# Substitutions in a minibinder against a Penicillium digitatum DUF718 domain protein

The target is a DUF718 domain protein from Penicillium digitatum.

Target sequence: MAQPQPRRFAQIVHLKPSAVAAYKECHAKVWPEILQKIKECNIVDYSIYFDNDRTLFATFKYVGTDIEADMESMRSSSKMREWWNMTDGMQVG

Starting binder sequence: GLLLAHFEINNKHVFIVYDSEEKKVLVFIGKISEDIHLGPIEGKKTIDADSPEDYVDKVISYIEENYGKIVEYDKDKNEFTIVR

Every structure here is a computed model, and every effect on binding is estimated from those models rather than measured.

## Round 1

The starting binder, our first parent sequence, gets isoleucine in place of Leu3 and glutamate in place of Asp19. Leu3 rests on target Arg8 and Ala10, while Asp19 touches target Ile12 and hydrogen-bonds to His14.

Predicted binding is about the same, so the parent stays. Ile3 meets target Phe9 and Ala10, and Glu19 keeps Ile12 but loses the hydrogen bond. New backbone bonds from binder Gly39 and Ile41 to target Phe50 may offset that.

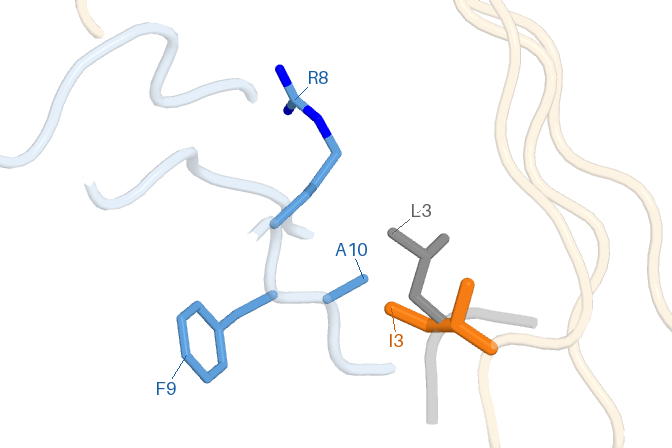
Isoleucine (orange) in place of Leu3 (gray), with target Arg8, Phe9 and Ala10 in blue. The close-ups each come from a single predicted structure, whose polar contacts are dashed; only those that persist from model to model count as bonds in the text.

## Round 2

Asparagine goes in place of Phe28 and lysine in place of Ile41. The old residues lie against target Phe57 and Phe50, respectively.

This is a poorer predicted binder, and it cannot be placed reliably on the target. Both substitutions put polar groups where hydrophobic ones meet aromatic rings, a plausible cause, although their effects cannot be separated.

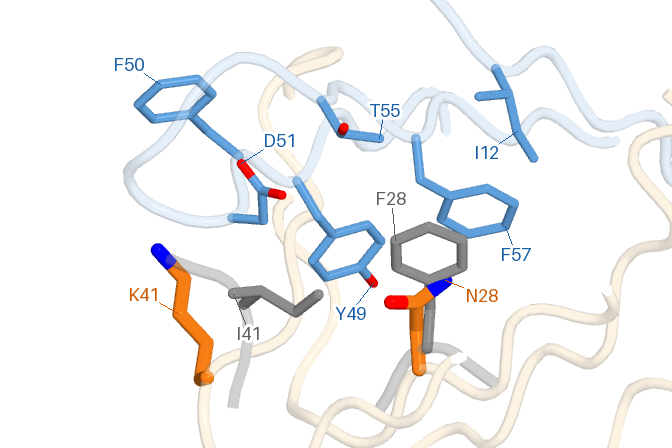
Asparagine in place of Phe28 and lysine in place of Ile41, overlaid on the parent's pose near target Phe50 and Phe57.

## Round 3

The binder takes histidine in place of Ile32, which touches target Asp45, and threonine in place of Leu38, which touches target Lys24 and Ile48.

The prediction hardly moves, and neither is kept. His32 stays on Asp45 and hydrogen-bonds to target Ser47, while Thr38 contacts target His27 and Ile48. Both loop positions seem to tolerate some polarity in this pose.

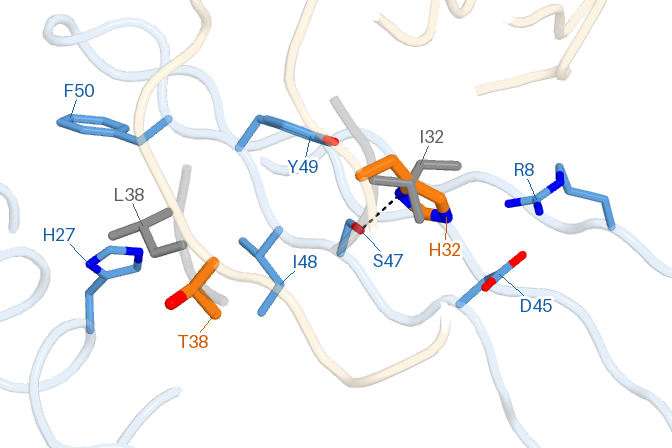
Histidine in place of Ile32 and threonine in place of Leu38, with target His27, Asp45, Ser47 and Ile48.

## Round 4

Arginine in place of Glu21 reverses the charge of a binder loop residue that only grazes target His14.

The result is a predicted tie, so the parent stands. Arg21 lies against His14 and hydrogen-bonds to the backbone of target Val92. The cost of ordering a long, flexible side chain may cancel these additions.

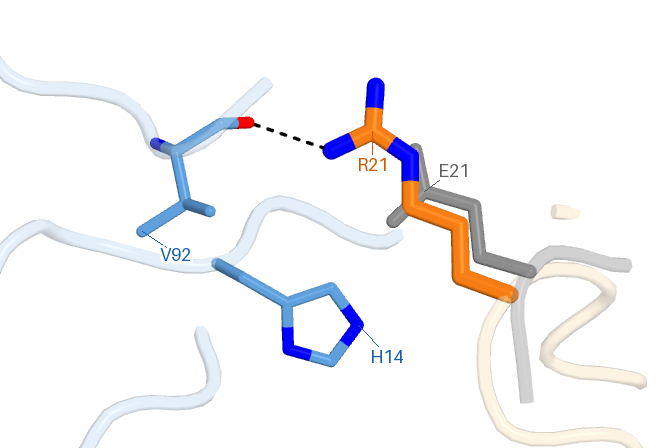
Arginine in place of Glu21, beside target His14 and Val92.

## Round 5

Next come methionine in place of Gly1 and alanine in place of Phe15. Gly1 brushes target Ala10 and Ile12. Phe15, on the binder's second strand, sits against target Arg8, Tyr49, Phe57 and Thr59.

The pair brings a predicted loss, with no dependable model of the complex. Removing a ring that spans several target strands is the likelier cause, though the methionine may contribute.

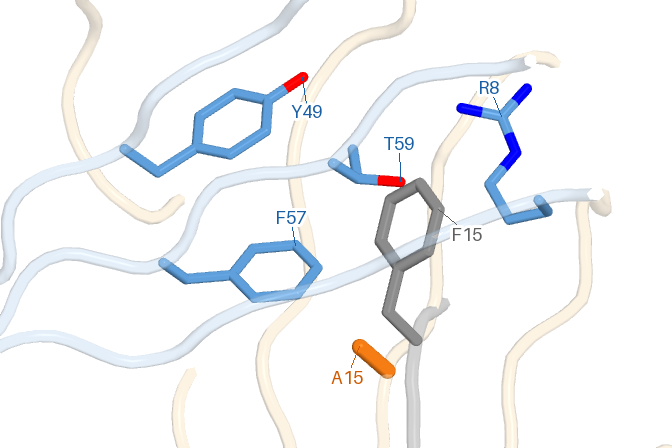
Alanine in place of Phe15, with target Arg8, Tyr49, Phe57 and Thr59.

## Round 6

This round puts leucine in place of Asp19, the partner of target Ile12 and His14, and phenylalanine in place of Leu38, the neighbor of target Lys24 and Ile48.

Predicted binding stays level, and the parent is retained. Phe38 additionally reaches target Tyr23, His27, Phe50 and Leu56, but Leu19 only skims Ile12 and cannot hydrogen-bond to His14. The two effects may cancel, or both may be small.

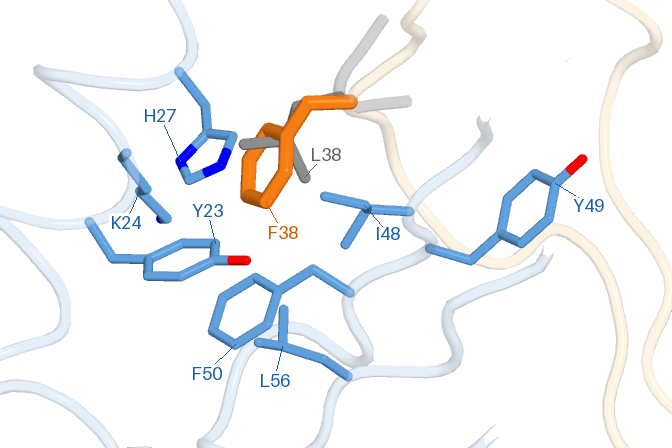
Phenylalanine in place of Leu38, among target Tyr23, Lys24, His27, Ile48, Phe50 and Leu56.

## Round 7

Glutamate goes in place of Gly39, whose backbone hydrogen-bonds to that of target Ile48, and leucine in place of Lys69, which has no lasting target contact.

The variant is a better predicted binder and becomes the parent sequence. Glu39 keeps the backbone bond and lays its side chain against target Tyr49. That added packing could explain the gain, but Leu69, though still off the interface, cannot be ruled out.

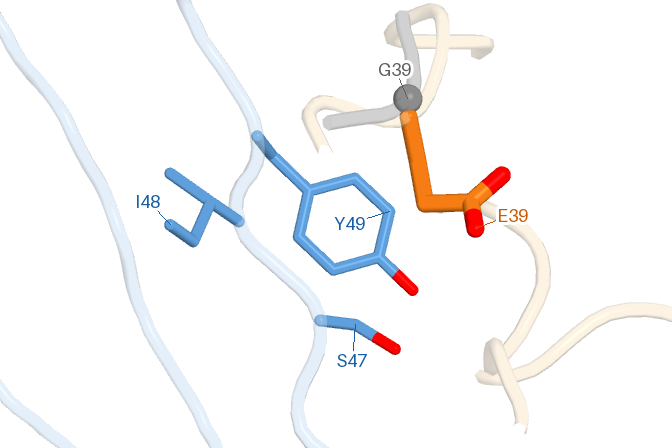
Glutamate in place of Gly39, alongside target Ser47, Ile48 and Tyr49.

## Round 8

Valine in place of Gly43 alters a binder loop position with no consistent target partner.

There is no clear predicted change, and glycine stays. Val43 finds no partner either. Elsewhere, binder Leu26 gains target Phe57 while binder Phe15 loses it, suggesting that contacts are merely redistributed.

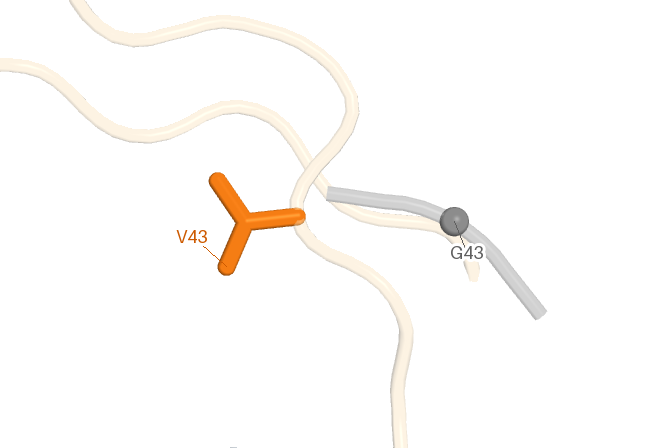
Valine in place of Gly43, with the parent overlaid on the new pose and no target residue near enough to draw.

## Round 9

The substitutions are glutamate in place of Lys31, which makes a backbone hydrogen bond with target Tyr49, and isoleucine in place of Thr46, off the interface on the binder's fourth strand.

Together they give a predicted gain, and both carry forward. Neither new residue steadily touches the target, but the binder shifts. Its Lys24 now forms a salt bridge with target Asp51, its Phe28 reaches the same residue, and its Asp35 pairs backbones with target Asp45. The new seating probably supplies the gain, though which substitution causes it is unclear.

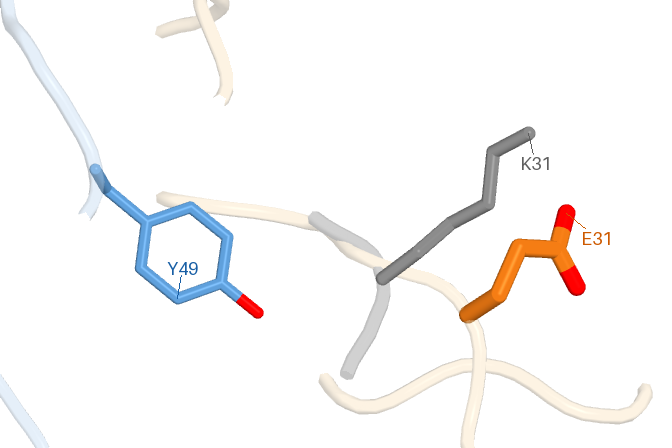
Glutamate in place of Lys31, near target Tyr49.

## Round 10

Tyrosine goes in place of Leu26, a residue on the binder's third strand that now rests on target Asp51 and Thr55.

A large predicted loss follows. The binder moves, Tyr26 lands on target Ile12, and binder Asp19 and Glu21 both lose hydrogen bonds to target His14. The ring is probably too bulky for the space leucine occupies.

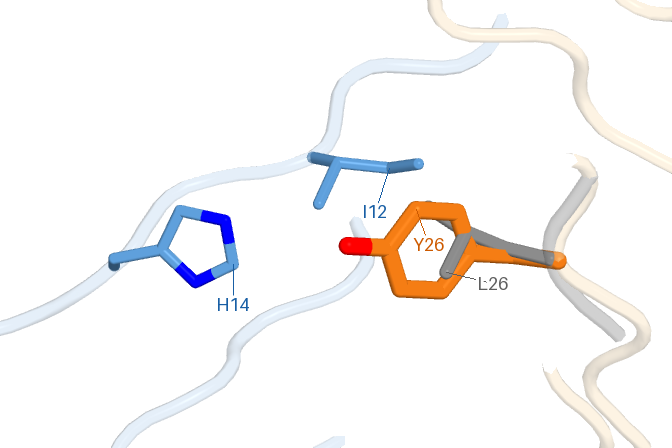
Tyrosine in place of Leu26, near target Ile12 and His14, with the parent overlaid on the new pose.

## Round 11

Here the binder has alanine in place of Leu3, now just grazing target Phe57, and valine in place of Leu26, which contacts target Asp51 and Thr55.

This is a far poorer predicted binder. Val26 moves onto target Ile12 and Phe57, and the contacts with target Asp51 and Asp45 gained in round 9 disappear. Taken with round 10, this suggests that position 26 needs leucine's size and shape, although Ala3 may share the blame.

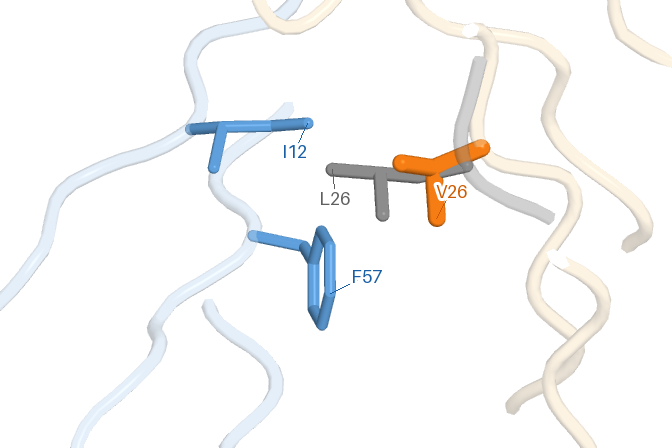
Valine in place of Leu26, near target Ile12 and Phe57, with the parent overlaid on the new pose.

## Round 12

Aspartate in place of His6 comes with asparagine in place of Lys24. Binder His6 leans on target Arg8, and binder Lys24 makes the salt bridge with target Asp51.

The predicted loss is large. Asp6 gains a salt bridge with Arg8, but Asn24 loses touch with the target, the pose changes, and binder Asp35 no longer pairs with target Asp45. The lysine may anchor the parent's pose in a way the new charge pair cannot, though neither substitution is tested alone.

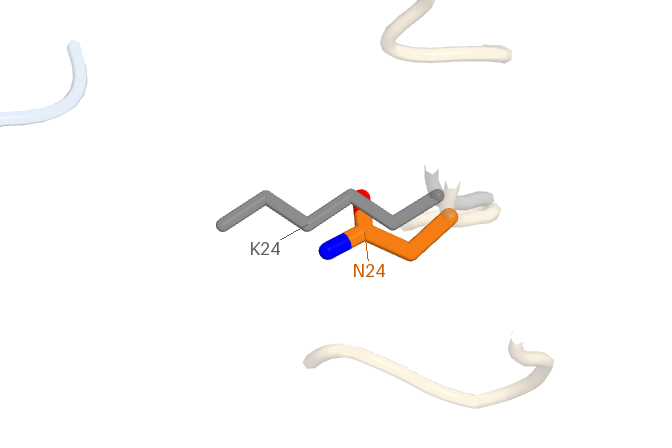
Asparagine in place of binder Lys24, with the parent overlaid on the new pose and no target residue near enough to draw.

## Round 13

Arginine goes in place of Glu22, which lightly touches target His14, and leucine in place of Asp35, the backbone partner of target Asp45.

The result is a much poorer predicted binder. Neither new residue holds a target contact, and in the shifted pose binder Asp19 leaves target Ile12 and binder Glu21 leaves target His14. Leucine can make the same backbone bonds as aspartate, so an altered loop shape, the charge reversal at 22, or both may be responsible.

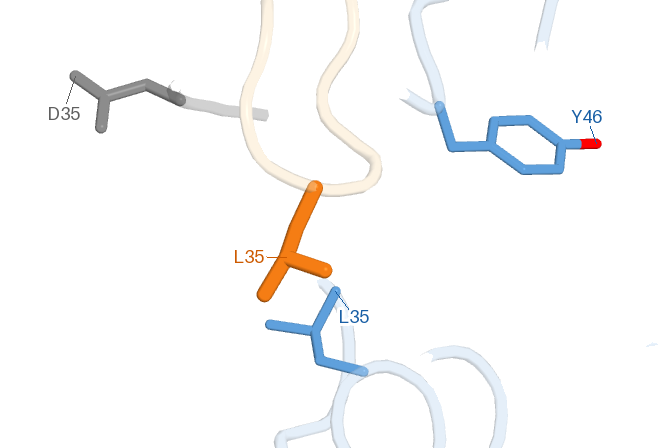
Leucine in place of binder Asp35, near target Leu35 and Tyr46, with the parent overlaid on the new pose.

## Round 14

Methionine goes in place of Leu4, which sits on the binder's first strand without a stable target contact.

This yields a predicted gain, and Met4 joins the parent sequence. It reaches target Ala10 and Phe57, probably because its longer, unbranched chain can extend to a hydrophobic patch that leucine misses. Elsewhere, binder His13 and Ser33 gain contacts with target Asp45, and binder Asp35 adds a backbone bond to target Tyr46.

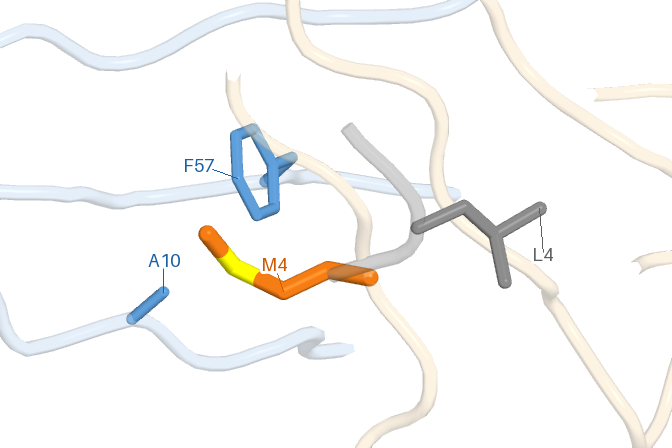
Methionine in place of Leu4, with target Ala10 and Phe57.

## Round 15

The binder gets proline in place of Glu42, a loop residue that forms a salt bridge with target Lys24 and touches target Phe50 and Asn52.

Predicted binding is essentially unchanged, so glutamate stays. Pro42 only brushes Phe50 and Asn52 and cannot form the salt bridge. That charge pair may be worth little, as is common at protein surfaces.

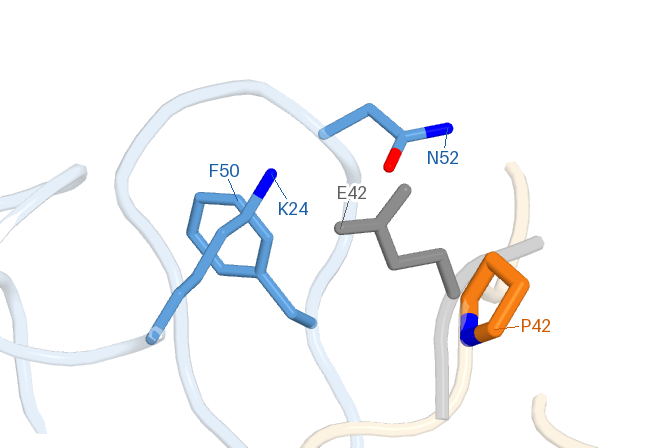
Proline in place of Glu42, with target Lys24, Phe50 and Asn52.

## Round 16

Methionine in place of Leu38 accompanies lysine in place of Pro40. Leu38 now nestles among target Val30, Leu35, Tyr46 and Ile48, and Pro40 against target Tyr23, Ile48 and Leu56.

The combination makes a poorer predicted binder. Met38 trades target Leu35 for His27, Lys40 makes only glancing contact, and binder Ile41 loses its backbone bond to target Ile48. A flexible, charged residue probably suits this hydrophobic patch less than rigid proline, though methionine could also play a part.

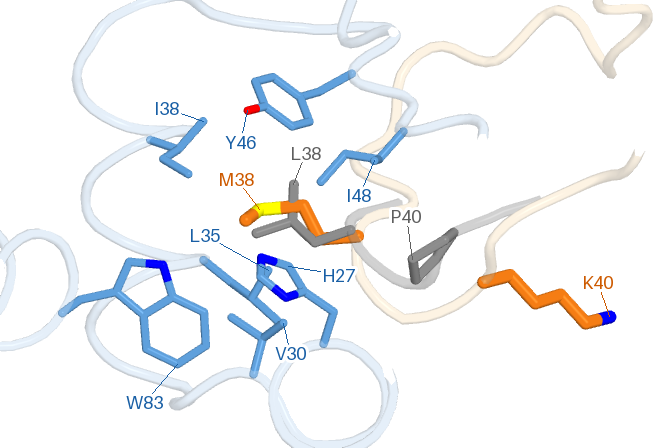
Methionine in place of Leu38 and lysine in place of Pro40, with target His27, Val30, Leu35, Tyr46 and Ile48.

## Round 17

Valine in place of Ile9 trims a residue on the binder's first strand that makes no regular target contact.

The substitution is neutral in the prediction and is not kept. Val9 also stays off the interface, so the missing methyl group presumably matters little.

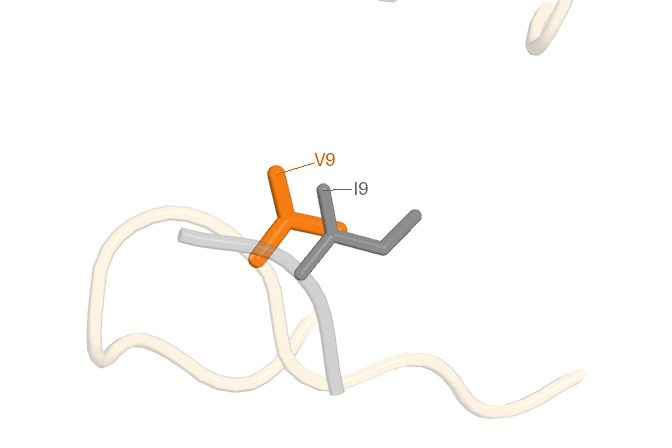
Valine in place of Ile9, with no target residue near enough to draw.

## Round 18

Threonine goes in place of Glu22 and asparagine in place of Gly30. Glu22 now forms a salt bridge with target Arg54 while lying near the like-charged target Asp53, and Gly30 skims target Tyr49.

The outcome is a predicted loss. Asn30 settles against Tyr49, but Thr22 only grazes target His14 and Arg54, and binder Val17 loses target Ile12. As in round 13, removing the acid at 22 may hurt, but both rounds include a second substitution.

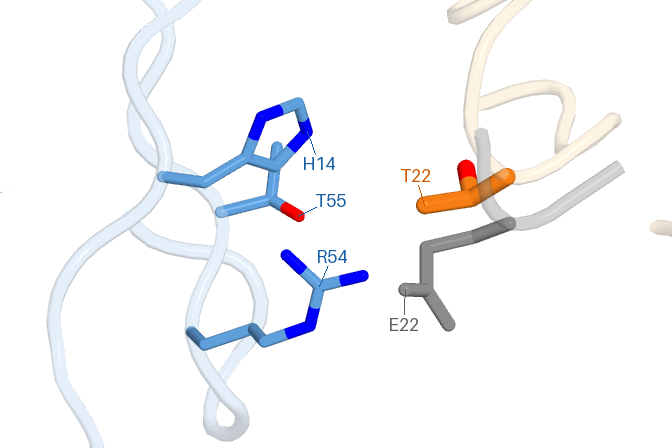
Threonine in place of Glu22, with target His14, Arg54 and Thr55.

## The resulting design and what the target wants

The best design comes from round 14 and is a far better predicted binder than the start, with a confidently modelled interface. It carries Met4, Glu31, Glu39, Ile46 and Leu69.

Final binder sequence: GLLMAHFEINNKHVFIVYDSEEKKVLVFIGEISEDIHLEPIEGKKIIDADSPEDYVDKVISYIEENYGLIVEYDKDKNEFTIVR

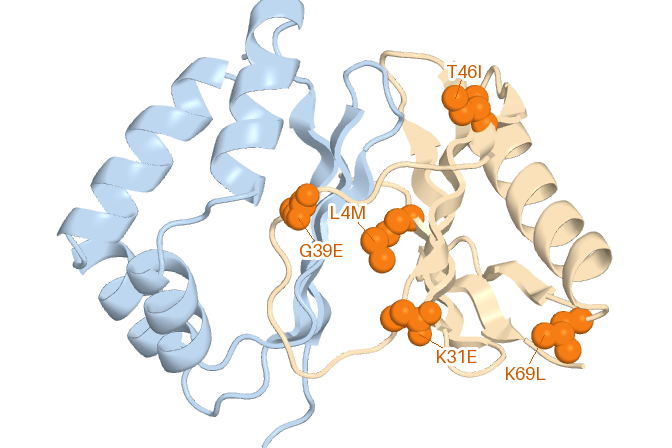
The final complex, with the target pale blue, the binder pale orange and side chains that differ from the start as orange spheres.

The predictions favor hydrophobic cover for the target's sheet around Ala10, Ile12, Tyr49 and Phe57. Binder Leu2, Met4, Phe15, Val17 and Phe28 provide it, and Met4 is the only gain traced to a single substitution. Nearby, leucine at binder position 26 fares better than the larger or smaller residue tried.

They also favor a binder loop, from Asp35 to Ile41, that pairs backbones with target Asp45, Tyr46, Ile48 and Phe50, while its nonpolar Ile36, Leu38 and Pro40 reach the target's helices. Among polar contacts, the models support keeping binder Lys24 opposite target Asp51 and, more tentatively, acidic residues near target His14 and Arg54.

Avoid a bulky ring at binder position 26 and, on the evidence of paired substitutions, removing the rings at 15 and 28, replacing Asp35 with leucine or putting lysine at 40. Extra contacts alone often leave predicted binding unchanged, and every large predicted loss comes with a shift away from the pose reached in round 9.